# A nanobody against an archaeal Fe-S cluster assembly protein

The target is a SUF system NifU family Fe-S cluster assembly protein from Archaea.

Target sequence: MNQETHPSLVNPLILKNQIGEDLSETEEIYKENIIDHYKHPHNKGEIEHTTSHRELNTSCGDELTIYLNINNNIIENISFTGHGCAISQASVSMLTDKLKGMSVEQAQQISQEDILNLLGIPISYVRMKCALLSLKTVQGALC

Starting nanobody, numbered sequentially along the chain: DVQLVESGGGLVQPGGSLRLSCAASESIFGPFVMAWYRQGPGEQRELVAVILSERLFRYADSVKGRFTISRDNAKNMVYLLMSNLRPEDTAVYYCNRLGGEPWGQGTQVTVSS

Here is the predicted structure of the unmutated complex.
């Protein structure tokens, strides 16, 4: 929705969406994917773990805890608990899917762009901290 | 870079069936929305089917009821089962993550009597 983009900045995707039906259709499907991950989260719940880390997003009150089971430098299992908006919950649901089986070194290279690509929709400046809470929490757990 | 390899195309008669396969060079299917596209002669690539989860799918109206998308994350594969094929289904078929690049070579499906 237009009110979720940063109002002081012109988002190139907003201009692109105004001129292209395929972009709007693709974004609708990605929004549906976010809702599905929010309603049916992957990897939610506490697991037996070697490390855990908790983060709180002071801007919106969302909170996440990541649980990692690391063996031989491999993330053998990962889960999360917490609550928050659809964007933060979907983000961590998707990121935990991506990280399963990944080496710690590879997981430490995950970028903000990787998170935004998983979400597949433009994220407003106001919502950016919600979108990236998953990454911040994982980075804290890997320290 | 992920490489996508489509296969399973061929020449079939109207009313026939084909099963297309999509393999990725690395495990990318778990977190991503996957899709099949097609491009007919002189046409733009169009979205045909989307799989969001094992139970959540979207189809173009032109193929609804005839095509079925599925995925096997353990095998790193996405499939498109095409039934009751028609001449207008003739196209090169491509798989990709939804909205993604780059594209594979695609697999040609030709439906003719």
């Amino acid at each position: 929705m237009n009110q979720e983009t940063h109002p002081s900045l012109v988002n190139p995707l907003i201009l692109k969406n105004q001129i292209g039906e395929d972009l709007s259709e693709t974004e609708e499907i990605y929004k549906e994917n976010i809702i599905d991950h929010y309603k049916h989260p992957h990897n939610k719940g506490e697991i037996e773990h070697t490390t855990s880390h908790r983060e709180l997003n002071t801007s919106c009150g969302d909170e996440l805890t990541i649980y990692l089971n690391i063996n031989n430098n491999i993330i053998e299992n990962i889960s999360f608990t917490g609550h928050g908006c659809a964007i933060s919950q979907a983000s961590v649901s998707m990121l935990t899917d991506k990280l399963k089986g990944m080496s710690v070194e590879q997981a430490q290279q995950i970028s903000q762009e990787d998170i935004l690509n998983l979400l597949g929709i433009p994220i407003s400046y106001v919502r950016m901290k919600c979108a990236l809470l998953s990454l911040k929490t994982v980075q804290g757990a890997l320290c | 870079d992920v490489q996508l390899v489509e296969s399973g195309g061929g020449l079939v008669q109207p009313g026939g069936s084909l099963r297309l396969s999509c393999a990725a060079s690395e495990s990318i299917f778990g977190p991503f929305v996957m899709a099949w596209y097609r491009q007919g002669p002189g046409e733009q690539r169009e979205l045909v089917a989307v799989i969001l989860s094992e139970r959540l799918f979207r189809y173009a109206d032109s193929v609804k009821g005839r095509f079925t998308i599925s995925r096997d994350n353990a095998k790193n594969m996405v499939y498109l089962l095409m039934s009751n094929l028609r001449p207008e289904d003739t196209a090169v078929y491509y798989c990709n993550r939804l909205g993604g690049e780059p594209w594979g070579q695609g697999t040609q499906v030709t439906v003719s009597s």

All structures here are computer predictions, and every outcome is calculated from the modelled interface rather than measured.

## The CDR loops and the target's helices

Round 1 makes Leu52Val+Gly99Ala, which scores below the starting design, our first reference. In CDR2, Leu52 lies against target Ile29, Glu32 and Asn33, whereas the shorter valine reaches only Asn33. Ala99 in CDR3 merely grazes the target, and the binder shifts, bringing its Pro31 against target Met94. Either mutation could be responsible.

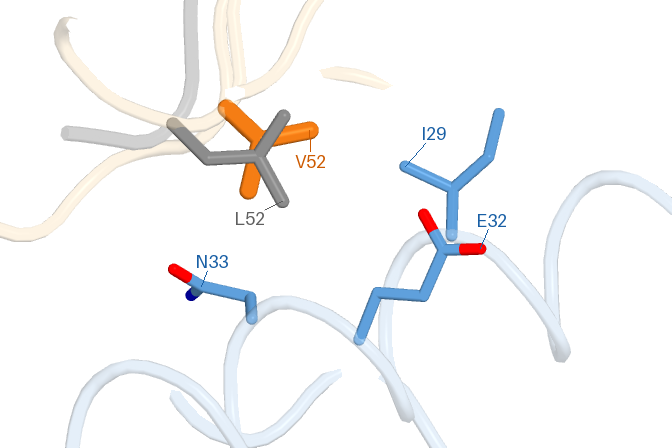
Leu52Val beside target Ile29, Glu32 and Asn33, with the old side chain gray, the new one orange and target residues blue. Throughout, dashed lines are the polar contacts of just the one model drawn; the discussion ignores those that don't recur across predictions.

In round 2, Pro31Phe+Gly99Asn is predicted to be very harmful. The phenylalanine in CDR1 keeps proline's contacts with target Lys98 and Leu118 and adds Asp97, while Asn99 settles against target Thr26. The binder also moves, so the extra bulk may come at the expense of the overall fit.

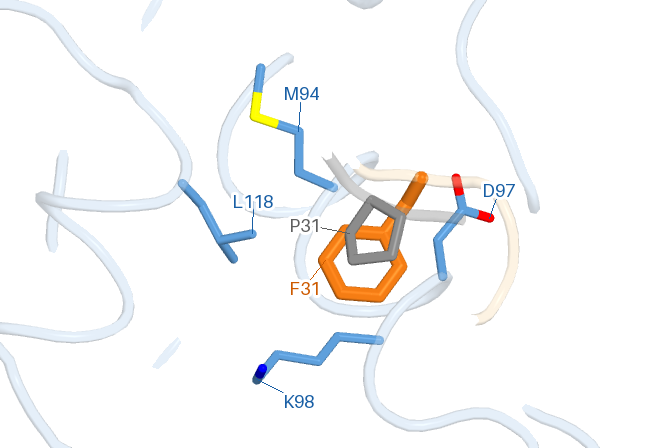
Pro31Phe with target Met94, Asp97, Lys98 and Leu118.

Phe32Tyr+Leu98Gln, in round 3, scores far below the reference. Binder Phe32 normally rests on target Leu118. Leu98 in CDR3 sits against target Thr26, Ile29 and Tyr30, with a backbone hydrogen bond to that tyrosine. The variant cannot be placed reliably, perhaps because both mutations bring polar groups into hydrophobic contacts.

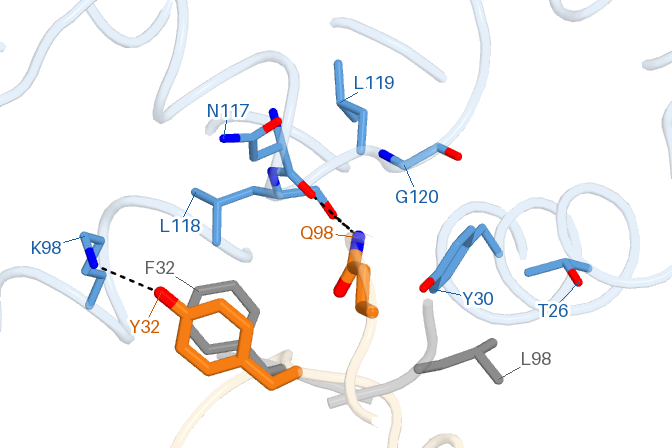
Phe32Tyr+Leu98Gln amid target residues including Thr26, Tyr30 and Leu118.

Round 4 tries Val33Ile+Ser53Gly and scores below the reference. Isoleucine keeps valine's partners, target Tyr30 and Asn33, but glycine loses serine's light touch on target Asp36, and the binder repositions. Added bulk in CDR1 and a more flexible CDR2 are both plausible causes.

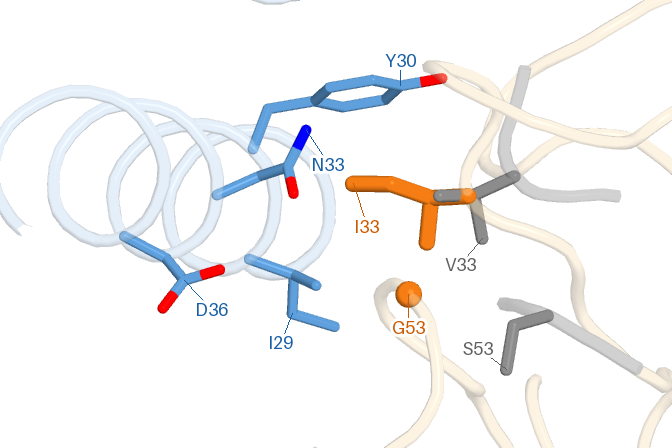
Val33Ile+Ser53Gly with target Ile29, Tyr30, Asn33 and Asp36.

Round 5, Leu52Ala+Arg58Lys, is predicted to be helpful and becomes the reference. Ala52 gives up leucine's packing and only brushes target Asn33. Lys58 preserves the salt bridge to target Glu32 and also leans on target Ile29. As the binder shifts, its Leu56 trades target Asp36 for Asn33. CDR2 may now sit better against the helix, although smaller size at 52 is an incomplete explanation, since the pair containing Val52 scores lower.

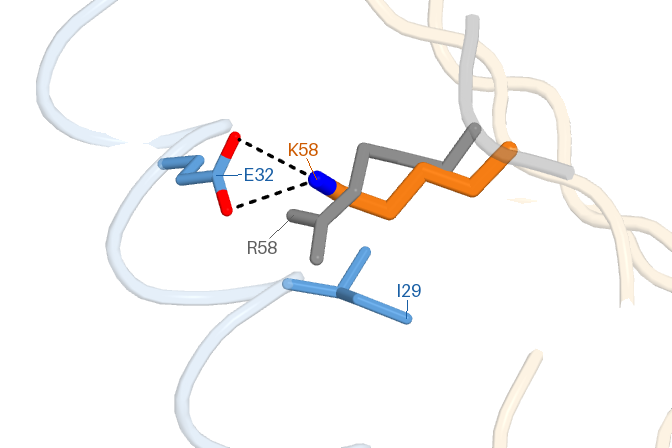
Arg58Lys next to target Ile29 and Glu32.

With Phe32Lys+Val33Thr, round 6 scores far below this new reference, and the model finds no dependable binding arrangement. A charge replaces the ring that meets target Leu118, and a hydroxyl replaces a methyl beside target Tyr30 and Asn33. As in round 3, added polarity is a likely problem.

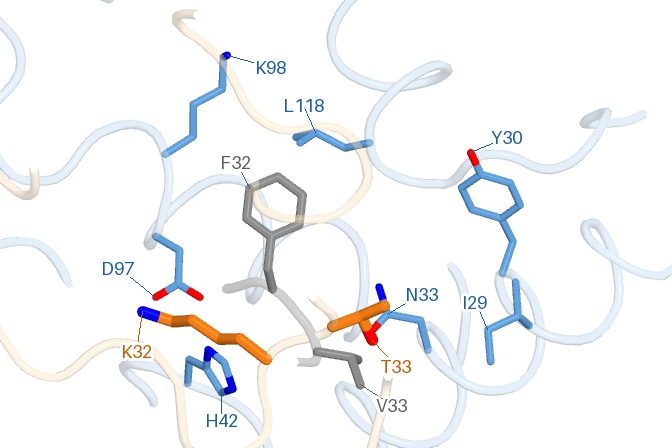
Phe32Lys+Val33Thr with target residues including Tyr30, Asn33 and Leu118.

Round 7 brings Leu98Phe+Gly99Ala, predicted to be strongly harmful. Phe98 retains leucine's contacts with target Thr26, Ile29 and Tyr30, including the backbone hydrogen bond. Position 99 now skims target Thr26 instead of Leu13. These contacts do not explain so large a drop.

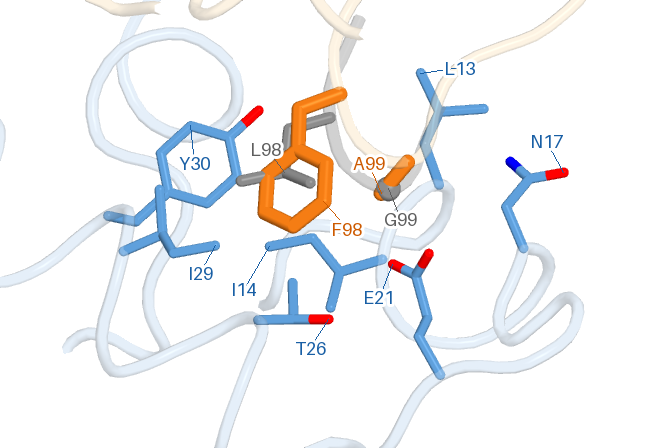
Leu98Phe+Gly99Ala with target residues including Leu13, Thr26, Ile29 and Tyr30.

In round 8, Pro31Val+Val33Pro scores above the reference and is carried forward. Val31 stays on target Lys98 but lets go of Leu118, while Pro33 keeps target Tyr30 and Asn33. Neither gains a partner. Because proline restricts the backbone, relocating it may give CDR1 a more suitable shape while keeping both sites nonpolar.

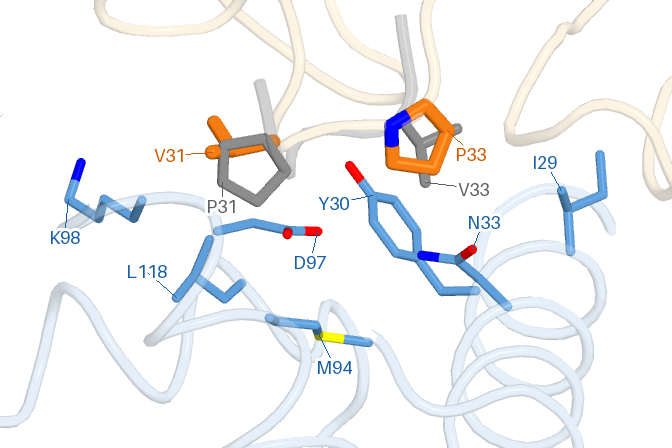
Pro31Val+Val33Pro with target residues including Tyr30, Asn33, Lys98 and Leu118.

## CDR2 around target Glu32

Round 9 makes the reversion Lys58Arg, which scores level with the reference, so lysine stays. Both residues contact target Ile29 and pair with Glu32; elsewhere, binder Val31 picks up target Asp97. Either long, positive side chain appears adequate here, which cautions against crediting lysine alone for round 5.

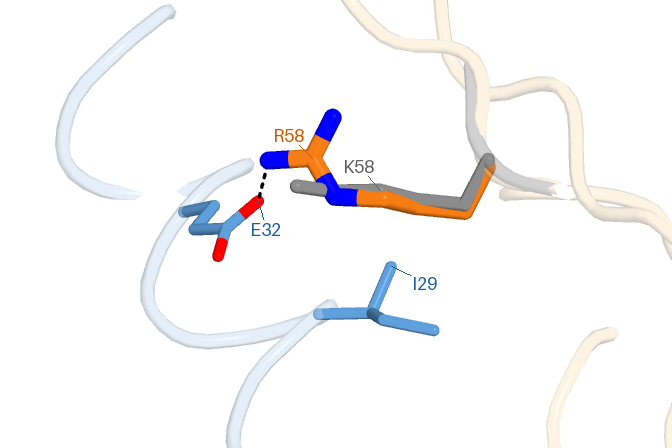
Lys58Arg beside target Ile29 and Glu32.

Ser53Phe+Leu56Ala is predicted to be harmful in round 10. Position 53 exchanges a hydrogen bond to target Asp36 for packing against His42, and Ala56 loses leucine's hold on target Glu32 and Asn33. Binder Phe57 takes over those partners, but the Lys58 salt bridge breaks and binder Arg55 leaves target His40. The new packing apparently fails to compensate.

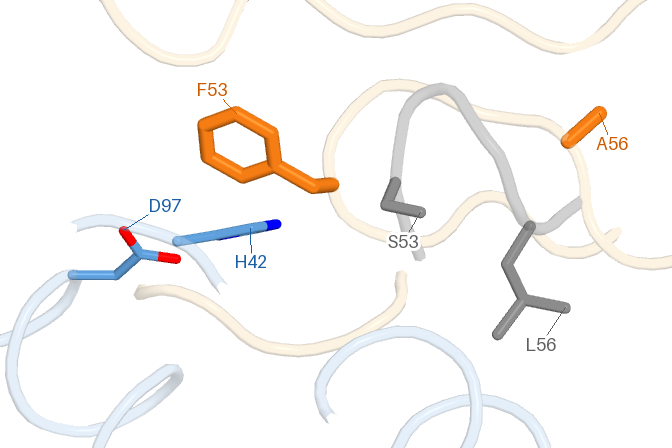
Ser53Phe+Leu56Ala with target His42 and Asp97, the old binder overlaid on the new pose.

Round 11 tests Leu56Asn alone, and it scores below the reference. Leucine presses against target Glu32 and Asn33, whereas the similarly sized but polar asparagine only grazes them and Ile29 as the binder shifts. Even charged and polar residues expose carbon atoms, and leucine probably covers these better.

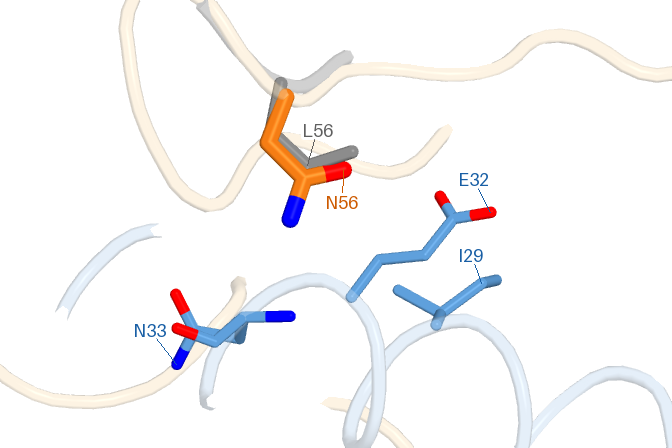
Leu56Asn near target Ile29, Glu32 and Asn33.

Round 12, Leu56Tyr+Arg97Asn, scores far below the reference. Tyr56 keeps target Glu32 but loses Asn33. In CDR3, position 97 goes from brushing target Asn117 to a backbone hydrogen bond with target Tyr30. Despite new packing elsewhere, binder Lys58 loses both target Ile29 and its salt bridge, and binder Leu98 loses target Thr26. These indirect losses may outweigh the gains.

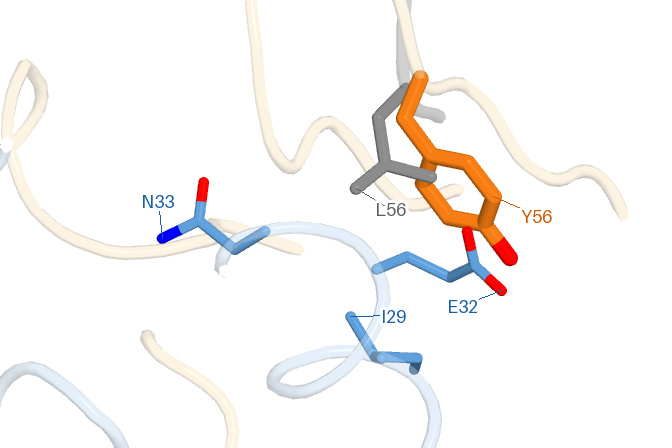
Leu56Tyr with target Ile29, Glu32 and Asn33.

## CDR3, CDR1 and target Tyr30

For round 13, Leu98Met+Gly99Ser is predicted to be very harmful. Methionine still meets target Thr26 and Ile29 but loses both the packing and the hydrogen bond with Tyr30, and Ser99 finds no lasting partner. The binder shifts, and its Arg97 makes a backbone bond to that tyrosine instead. Leucine's branched shape may matter, as may glycine's backbone freedom; this pair cannot separate them.

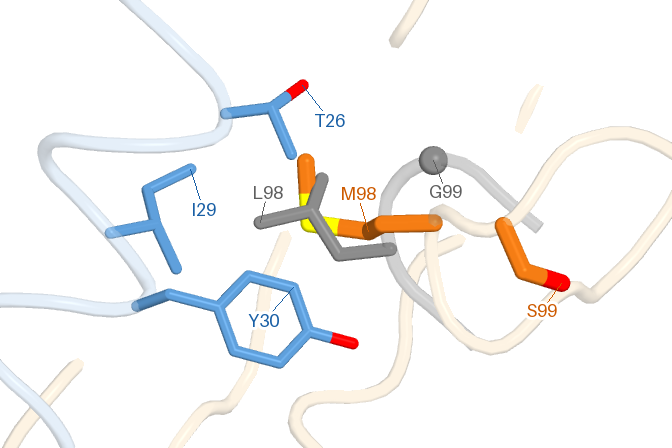
Leu98Met+Gly99Ser with target Thr26, Ile29 and Tyr30, the old binder superimposed on the new pose.

Phe29Val, in round 14, scores above the reference and replaces it. Neither side chain at this CDR1 position makes a consistent target contact, so the contacts offer no explanation. An indirect effect on loop shape is possible.

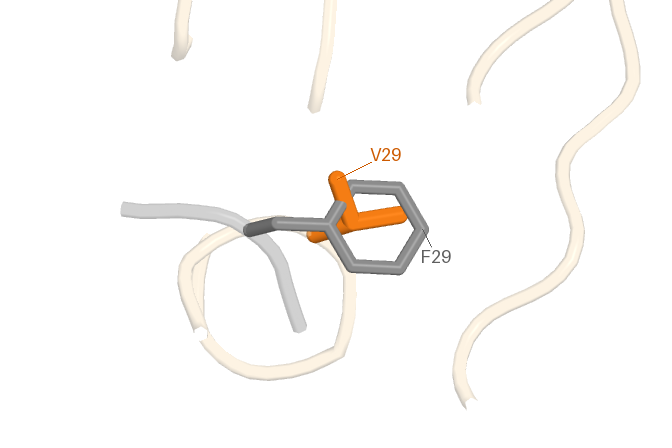
Binder Phe29Val, with no target residue near enough to draw.

Round 15 combines Pro33Asp+Lys58Ala and scores far below the reference, with no trustworthy placement on the target. Aspartate puts a charge where proline meets target Tyr30 and Asn33, and alanine cannot form a salt bridge to target Glu32. Both also make the binder more negative, which probably suits this acidic helix poorly.

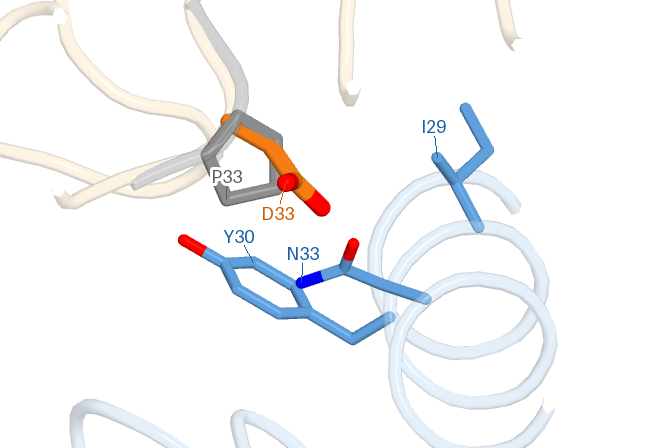
Pro33Asp with target Ile29, Tyr30 and Asn33, the variant overlaid on the earlier design's pose.

## CDR2 beside target Asp36 and His40

In round 16, Arg55Tyr is predicted to be harmless but no improvement, so arginine remains. Arginine forms a salt bridge with target Asp36 and rests against His40, in a target loop. Tyrosine lies against both, suggesting that a broad ring can substitute for charge here.

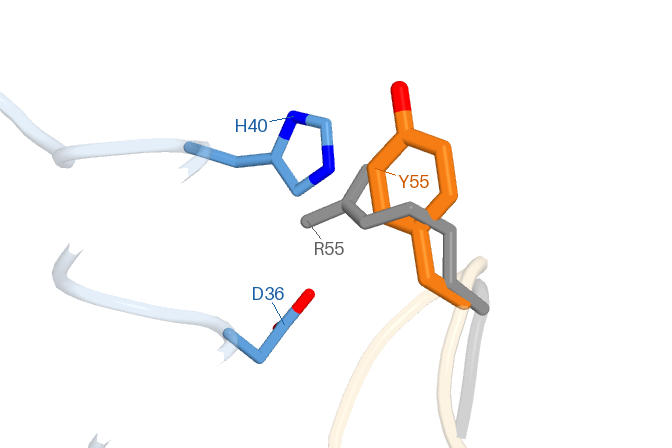
Arg55Tyr beside target Asp36 and His40.

Round 17 makes Ser53Ala+Arg55Ser, which scores below the reference. Ala53 touches target Asp36 but lacks the hydroxyl for the hydrogen bond, and Ser55 loses both Asp36 and His40. Since round 16 suggests the salt bridge is replaceable, the cost may lie in the lost hydrogen bond, the shorter reach at 55, or both.

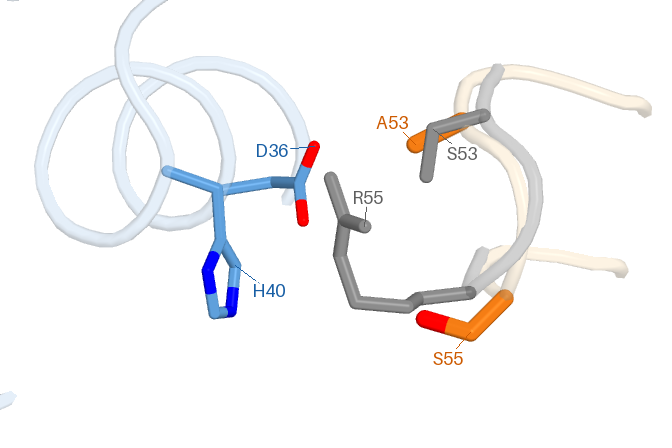
Ser53Ala+Arg55Ser with target Asp36 and His40.

## The interface as a whole

The best design comes from round 14. It carries Phe29Val+Pro31Val+Val33Pro+Leu52Ala+Arg58Lys and scores far above the start, with a confidently predicted interface.

Final sequence: DVQLVESGGGLVQPGGSLRLSCAASESIVGVFPMAWYRQGPGEQRELVAVIASERLFKYADSVKGRFTISRDNAKNMVYLLMSNLRPEDTAVYYCNRLGGEPWGQGTQVTVSS

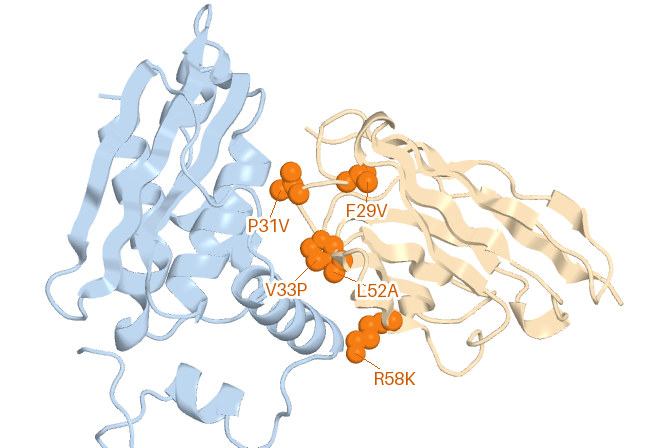
The final complex, with the target pale blue, the binder pale orange and side chains that differ from the start as orange spheres.

The predictions favor nonpolar side chains over the target's helical patch of Thr26, Ile29 and Tyr30, supplied by binder Leu98, Val50 and Pro33. Around them, binder Val31, Phe32 and framework Leu47 meet target Lys98, Leu118 and Glu25, respectively. Binder Val29 is favored without steady contact, while the support for Ala52, Val31 and Pro33 comes only from paired mutations.

Along the acidic stretch of the helix, they favor lysine or arginine at binder position 58 for target Glu32, with leucine at 56 alongside. Target Asp36 and His40 appear best served by a small hydrogen-bond donor at 53 and a large side chain, arginine or tyrosine, at 55.

The predictions argue against asparagine at binder position 56, and against combinations that add polarity at 32 or 33, break the salt bridge from 58, or replace Leu98 or Gly99. Added contacts alone are a poor guide, since several variants gain them and still score lower.